The surface that this nanobody covers on its target, an SCP2 domain-containing protein from Parvularcula, is made of helical stretches, a short piece of strand and neighbouring loops. Methionines, alanines and other nonpolar residues lie across it, accompanied by several charged side chains. All structures and outcomes described here come from computation, and experiments might tell a different story.

The target sequence is: MSSIASSLETAAKESFLAPFAGVLRIECTDDGSSLWIDGREDAVAISEAAPPEVMSRFCLWRGDGQVLRTVLSGQRRLETAMTAGQLKISGDMAVMARLKIRDFE

The starting nanobody is: QVQLVESGGGSVQAGGSLRLSCAASGSTSSIFVMAWFRQAPGKGREGVAVIFLKPYVFDAVKGRFTISQDNAKNTLYLQMNSLKPEDTAMYYCAAKLAGQGPFELSSEEAYAYWGQGTQVTVSS

Structure prediction before any mutation:
């Protein structure tokens, strides 16, 4: 079984190269699938299943798969997608304060 | 263009409090994120606190400092409580515009506009 979120895994691995002492969940509004970015340890780990002991302590990115793909691949900046209302961020904002997204520009 | 002017710095004994203000003017509607940074003598600038959708303070000042802004988002505040000598630094207000700089809110490289700074000195 494949999901829209699973198709984002390669782009996500290229975007999140450094740990950020938190967990990010990327949810595709198309099919409700999620990709989890676990930045709590020395290396970022990406999975389709929620990492252990996350509970409700994660930052959530919600958008359709194409918007998420363009942001993760560097075709579109995160800020632009948010301002357009196409990407919504909620949950644990400490993640956003510590996160480093690969700068393709 | 955005102009940032800090105020409220000064000298205080350890355990005291100060409230810093940053007045923003110019094209303030283009501001995406506002933050406070500080620079101690001989050190680099380090992030202190940021507002991105919600306020967040970094670990060195967690539980002691609070960042806030008014409803118009033209003035940024830093309430500093339980001050320690190691908080002595020049404090800077910074603004990030959408689409400028890397997305790394703790890094000075993310911010295009900076105030002149206001000195905070904490004596034992």
């Amino acid at each position: 079984m494949s999901s829209i979120a699973s198709s984002l895994e390669t782009a996500a691995k290229e975007s999140f190269l450094a740990p950020f002492a938190g967990v990010l969940r990327i949810e595709c509004t198309d099919d409700g699938s999620s990709l989890w970015i676990d930045g709590r340890e020395d290396a970022v780990a990406i999975s389709e299943a929620a990492p252990p002991e996350v509970m409700s302590r994660f930052c959530l990115w919600r958008g359709d798969g194409q918007v998420l793909r363009t942001v993760l691949s560097g075709q579109r900046r995160l800020e632009t997608a948010m301002t357009a209302g196409q990407l919504k961020i909620s949950g644990d904002m400490a993640v956003m304060a510590r996160l480093k997204i690969r700068d393709f520009e | 263009q955005v102009q940032l002017v800090e105020s409220g710095g000064g000298s205080v004994q350890a355990g005291g409090s100060l409230r810093l203000s940053c007045a923003a003017s110019g094209s303030t509607s283009s501001i995406f994120v506002m933050a406070w940074f500080r620079q101690a003598p001989g050190k680099g600038r380090e992030g202190v606190a940021v507002i991105f959708l919600k306020p967040y303070v970094f670990d060195a000042v967690k539980g002691r400092f609070t960042i806030s802004q008014d409803n118009a988002k033209n003035t940024l505040y830093l309430q500093m409580n339980s001050l320690k000598p190691e908080d002595t630094a020049m404090y800077y207000c910074a603004a990030k515009l959408a689409g400028q700089g890397p997305f790394e809110l703790s890094s000075e490289e993310a911010y295009a506009y900076w105030g002149q700074g206001t000195q905070v000195t904490v004596s034992s």

Residues are numbered sequentially along each chain, without an antibody numbering scheme. At the outset, binder F32 in CDR1 rests against target E79 and M82. CDR2 lays F52, L53, K54, Y56 and F58 over target M82, I89 and the helix running from M93 to R98. CDR3 reaches target R77 to E79, that same helix, and the loop containing K100, I101 and D103. Each variant is compared with the parent sequence, meaning the best design up to that point, and every replacement is in the binder.

The replacement G99Y, in CDR3, is predicted to bind much worse. In the parent sequence, the backbone of binder G99 forms a hydrogen bond with target R77, whereas the tyrosine variant cannot be placed on the target with confidence. Glycine takes up little room and permits backbone angles that other residues resist, so a large ring may crowd the site or reshape the loop. The glycine stays.

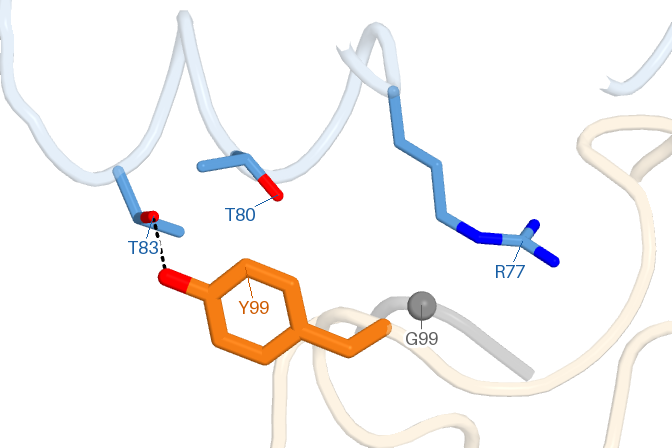
G99Y is shown near target R77, T80 and T83, with the old residue in gray, the new side chain in orange and the target's residues in blue. Only one of the repeated predictions is pictured each time, with dashes for its possible hydrogen bonds; the discussion ignores those that don't recur across predictions.

Combining K54S in CDR2 with A110S in CDR3 gives a better predicted binder. Binder S54 lies against target M93, as the lysine did, while position 110 makes no lasting contact with the target in either form. Elsewhere, binder K96 now packs against target E79, its salt-bridge partner. A short, neutral side chain may suit the methionine better than a long, charged one, but neither replacement is tested alone, so the credit cannot be assigned. Both enter the parent sequence.

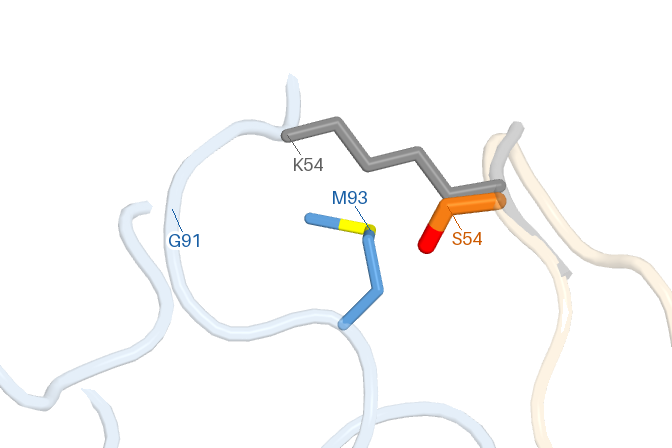
K54S is shown beside target G91 and M93.

F52W in CDR2 together with F103V in CDR3 is expected to hurt badly. In the parent sequence, binder F52 sits against target M82, I89 and M96. Binder F103 touches target L78, E79, M96 and I101, and its backbone hydrogen-bonds to that of I101. The variant has no reliable binding geometry. Tryptophan may be too large for the first site and valine too small for the second, and either or both could be responsible. Neither is kept.

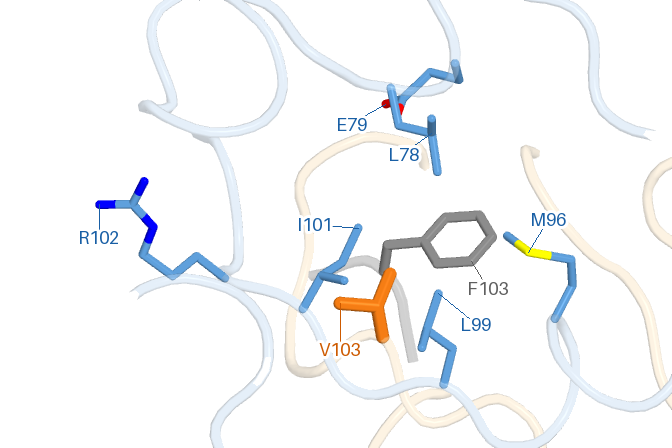
F103V is shown among target L78, E79, M96, L99, I101 and R102.

F52L on its own is a poorer predicted binder. Of the three target residues reached by the phenylalanine, leucine retains only M96, giving up M82 and I89. Binder S54 also loses touch with target M93. Leucine is still hydrophobic, which suggests that this patch needs the reach and flat face of a ring as well as nonpolar character. The parent sequence keeps F52.

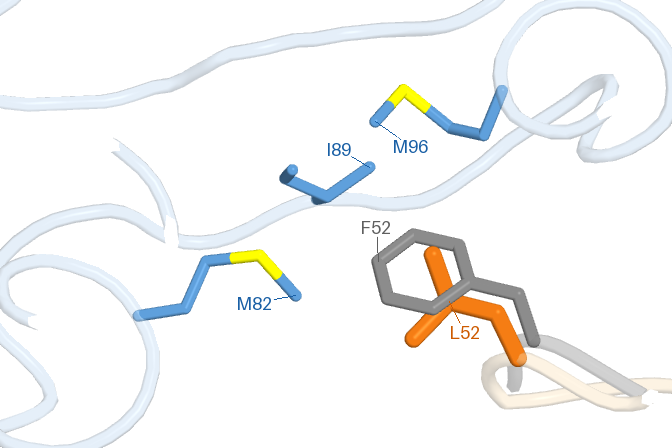
F52L is shown with target M82, I89 and M96.

At the same position, F52Y is predicted to destabilize the complex severely. The contacts with target M82, I89 and M96 give way to an arrangement too uncertain to interpret. Tyrosine differs from phenylalanine only by a hydroxyl, which adds length and needs a hydrogen-bond partner. A plausible reading is that these nonpolar target side chains offer neither the space nor the partner, so being aromatic is not sufficient. This variant is discarded.

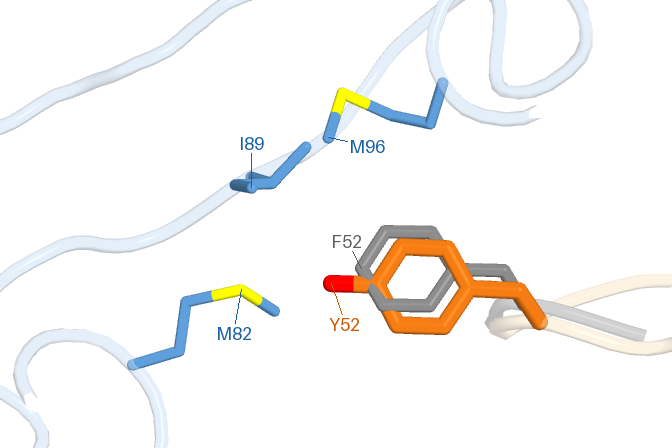
F52Y is shown against target M82, I89 and M96.

P102N, in CDR3, is far inferior by the score. Binder P102 packs against target D103, while the asparagine only grazes target I101 and D103. Proline also restricts the backbone, and here it comes immediately before binder F103, with its many contacts. The size of the loss may therefore reflect a looser loop in addition to weaker packing. The proline is retained.

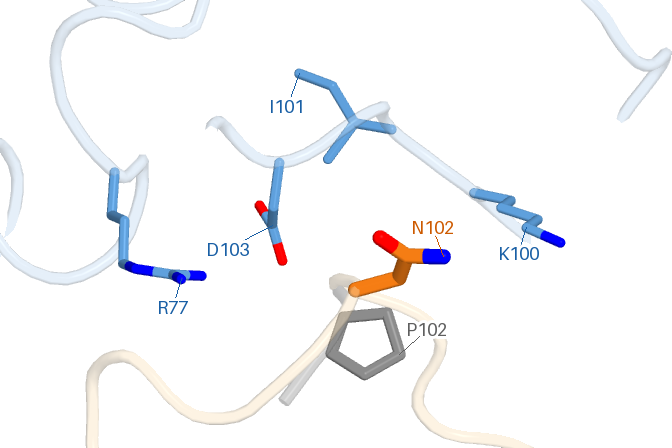
P102N is shown near target R77, K100, I101 and D103.

The variant carrying S54G in CDR2 is predicted to bind worse. Serine touches target M93, but glycine has no side chain and makes no consistent contact. Binder F52 also loses target I89, and binder K96 no longer packs against target E79, although binder Y56 gains packing with target R98. Both lysine and serine reach M93 from position 54, so some side chain appears useful here, whether for contact or for steadying the loop. S54 remains in the parent sequence.

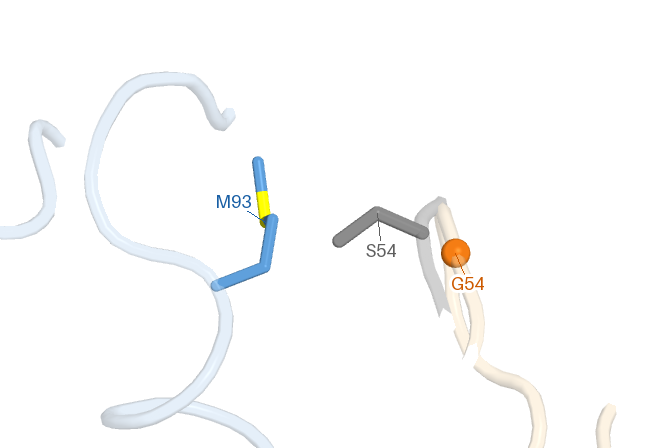
S54G is shown next to target M93.

Pairing F32Y in CDR1 with F52L in CDR2 gives a much poorer predicted binder. In the parent sequence, binder F32 covers target E79 and M82, and binder F52 covers M82, I89 and M96. With both replaced, no dependable complex emerges. F52L alone costs less and still yields a defined interface, so the added hydroxyl at position 32 probably deepens the damage, perhaps because both positions share target M82. The effect of F32Y by itself is unknown, and the pair is dropped.

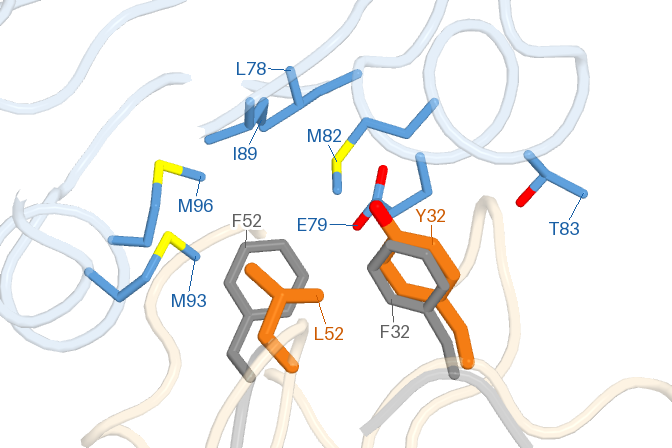
F32Y and F52L are shown with target residues including E79, M82, I89 and M96.

Shortening an acidic side chain in CDR3 with E104D is expected to help. Like the glutamate, binder D104 packs against target K100 and forms a salt bridge with it. Elsewhere, binder Y56 gains packing with target R98, while binder F52 loses target I89. Aspartate has one fewer rotatable bond and might hold the charge pair at a lower cost in flexibility, though the contacts themselves do not explain the gain. D104 joins the parent sequence.

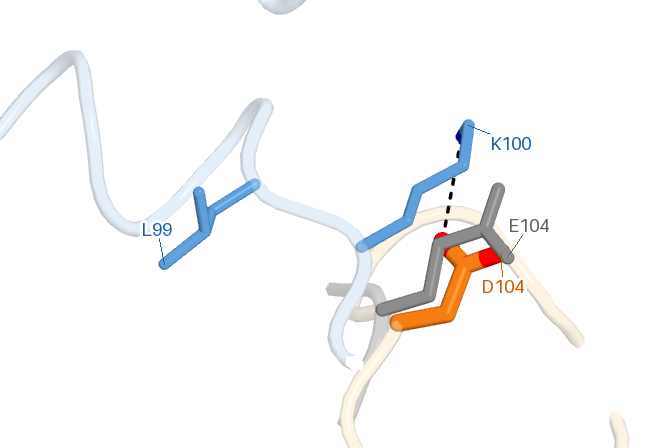
E104D is shown alongside target L99 and K100.

Y56W, in CDR2, is predicted to bind far worse. Tryptophan touches the same target residues as tyrosine, namely A94, A97 and R98. The differences appear elsewhere: binder S54 leaves target M93, and binder K96 loses both its packing with target E79 and its proximity to R77. The larger ring may lever the nanobody out of position on this helix, where alanines present a shallow surface. Preserving a residue's own partners does not guarantee that the rest of the interface holds, and Y56 stays.

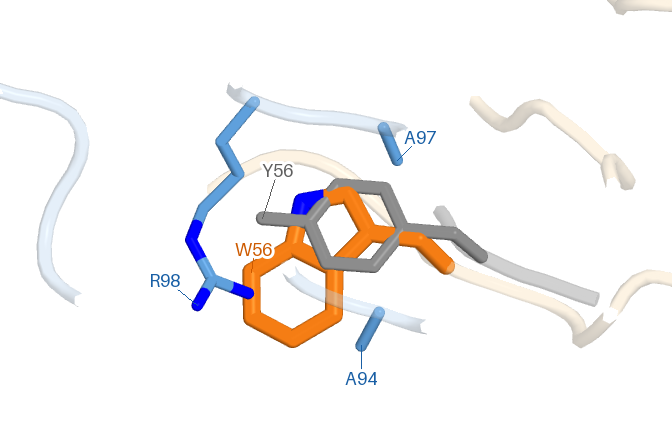
Y56W is shown over target A94, A97 and R98.

The CDR2 pair Y56H and F58I is also far inferior by the score. Histidine keeps target A94 and A97 but loses R98. Binder F58, which by now only brushes target A97, becomes an isoleucine with no stable contact, and binder K96 stops packing against target E79. Two smaller side chains probably cover the helix less well, but their separate effects cannot be resolved. The parent sequence is unchanged.

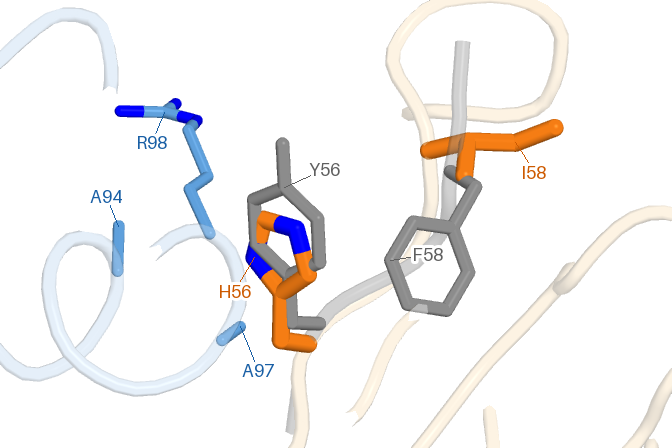
Y56H and F58I are shown near target A94, A97 and R98.

In CDR3, L105P is expected to hurt substantially. The leucine makes only glancing contact with target M96 and A97, whereas proline packs against A97, as does binder V50 in this variant. Binder K96 also moves away from the like-charged target R77. These changes look harmless and do not account for the result. Proline lacks a backbone NH and allows few backbone angles, so strain in the loop is one possible cause. The leucine is kept.

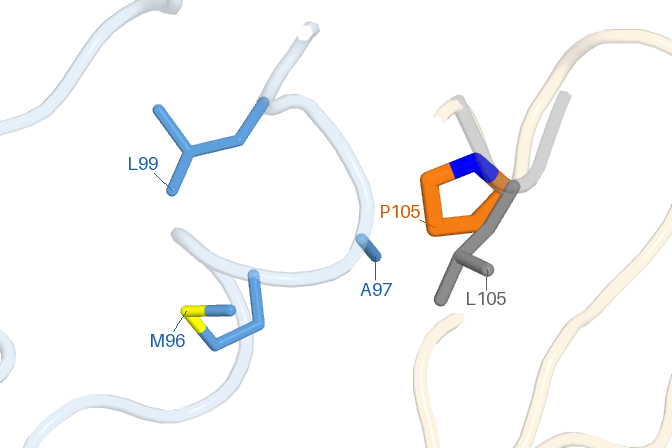
L105P is shown beside target M96, A97 and L99.

L53S, in CDR2, is predicted to destabilize the complex. Binder L53 spans target I89 and M93, but serine reaches only M93. Binder F52 picks up that methionine as binder S54 loses it, and binder K96 is no longer close to target R77. A small polar group probably leaves part of the nonpolar patch uncovered, even though serine serves well one position along. This replacement is not carried forward.

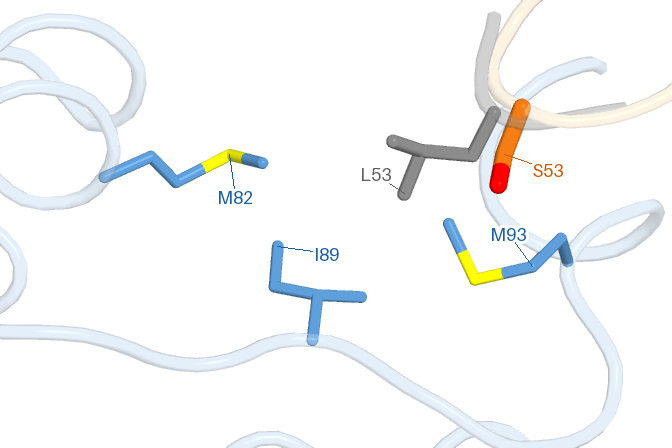
L53S is shown with target M82, I89 and M93.

Making F52V and Y56R together in CDR2 yields a far poorer predicted binder. The parent sequence has binder F52 on target M82 and M96, and binder Y56 on target A94, A97 and R98, while the variant finds no convincing position on the target. Valine is shorter still than the leucine tested at position 52, and arginine could bring a positive charge close to target R98. Either might contribute, and both aromatic residues are retained.

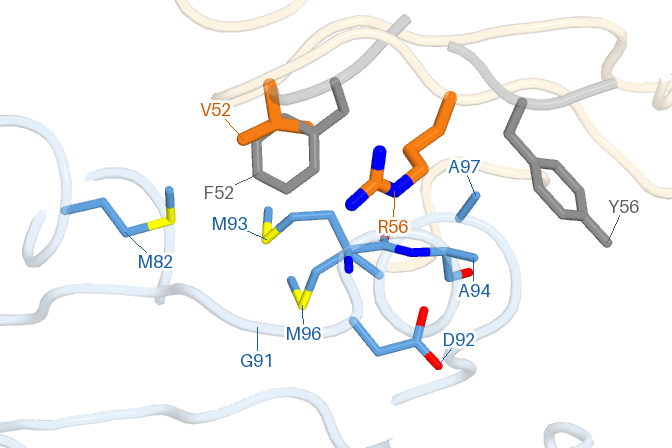
F52V and Y56R are shown with target residues including M82, M93, A94, M96 and A97.

K96R, in CDR3, is predicted to bind better. The lysine forms a salt bridge with target E79 and packs against it, but also lies near the positively charged target R77. Arginine keeps the salt bridge without that close approach of like charges, although the packing with E79 is lost, as is the hydrogen bond from the backbone of binder G101 to target R77. Its broad guanidinium group may engage the carboxylate from a position with less repulsion. R96 enters the parent sequence.

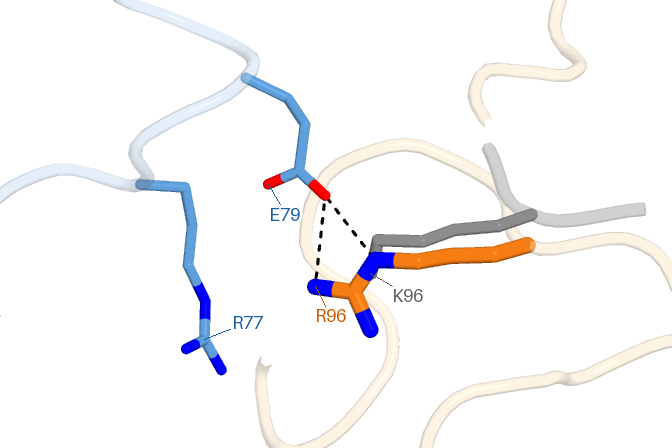
K96R is shown with target R77 and E79.

V50S, in CDR2, leaves predicted binding about the same. Valine and serine both make only marginal contact with target A97, which suggests that this position contributes little directly and can accept either small side chain. With no clear gain, the parent sequence keeps V50.

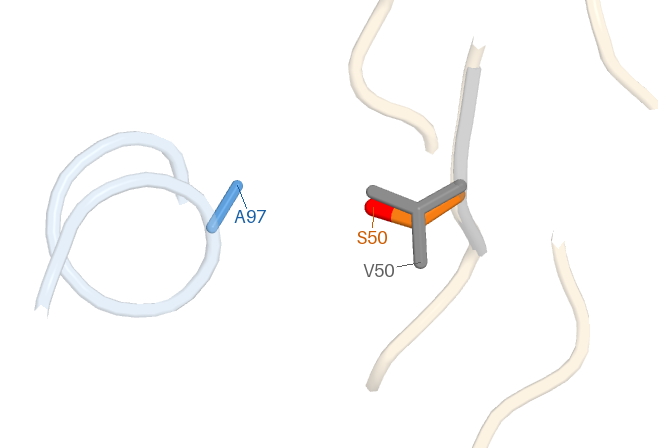
V50S is shown near target A97.

The best design overall carries K54S, A110S, E104D and K96R. It is predicted to bind much better than the starting nanobody, and its interface is modelled with confidence.

Its sequence is: QVQLVESGGGSVQAGGSLRLSCAASGSTSSIFVMAWFRQAPGKGREGVAVIFLSPYVFDAVKGRFTISQDNAKNTLYLQMNSLKPEDTAMYYCAARLAGQGPFDLSSEESYAYWGQGTQVTVSS

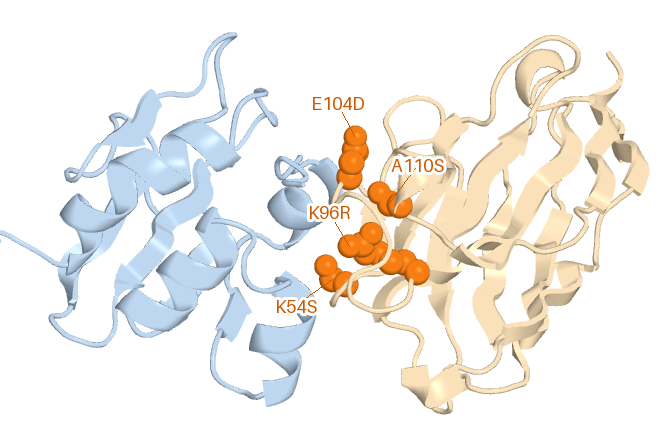
The whole final complex is shown with the target in pale blue, the binder in pale orange and the side chains that differ from the start as orange spheres.

For this target, the predictions favor a closely fitted nonpolar centre. Binder F32, F52 and L53 gather around target M82, with F52 extending to M96 and L53 to I89 and M93. Binder F103 lies against target L78, E79, M96 and I101 and pairs its backbone with I101. Phenylalanine is the preferred residue among those tried at position 52, and a sizeable hydrophobic side chain suits position 53. The rings at 32 and 103 appear worth preserving too, although they are changed only in combination with other replacements.

Around that centre, the predictions favor tyrosine at binder position 56 over target A94, A97 and R98, serine at 54 beside target M93, arginine at 96 paired with target E79, and aspartate at 104 next to target K100. In the final model that aspartate packs against the lysine without a clear salt bridge. They argue against adding a hydroxyl or shortening the side chain at binder position 52, enlarging the ring at 56, and removing the side chain at 54. They also favor keeping binder G99 and P102 and avoiding proline at 105, probably because the shape of CDR3 matters as much as its individual contacts.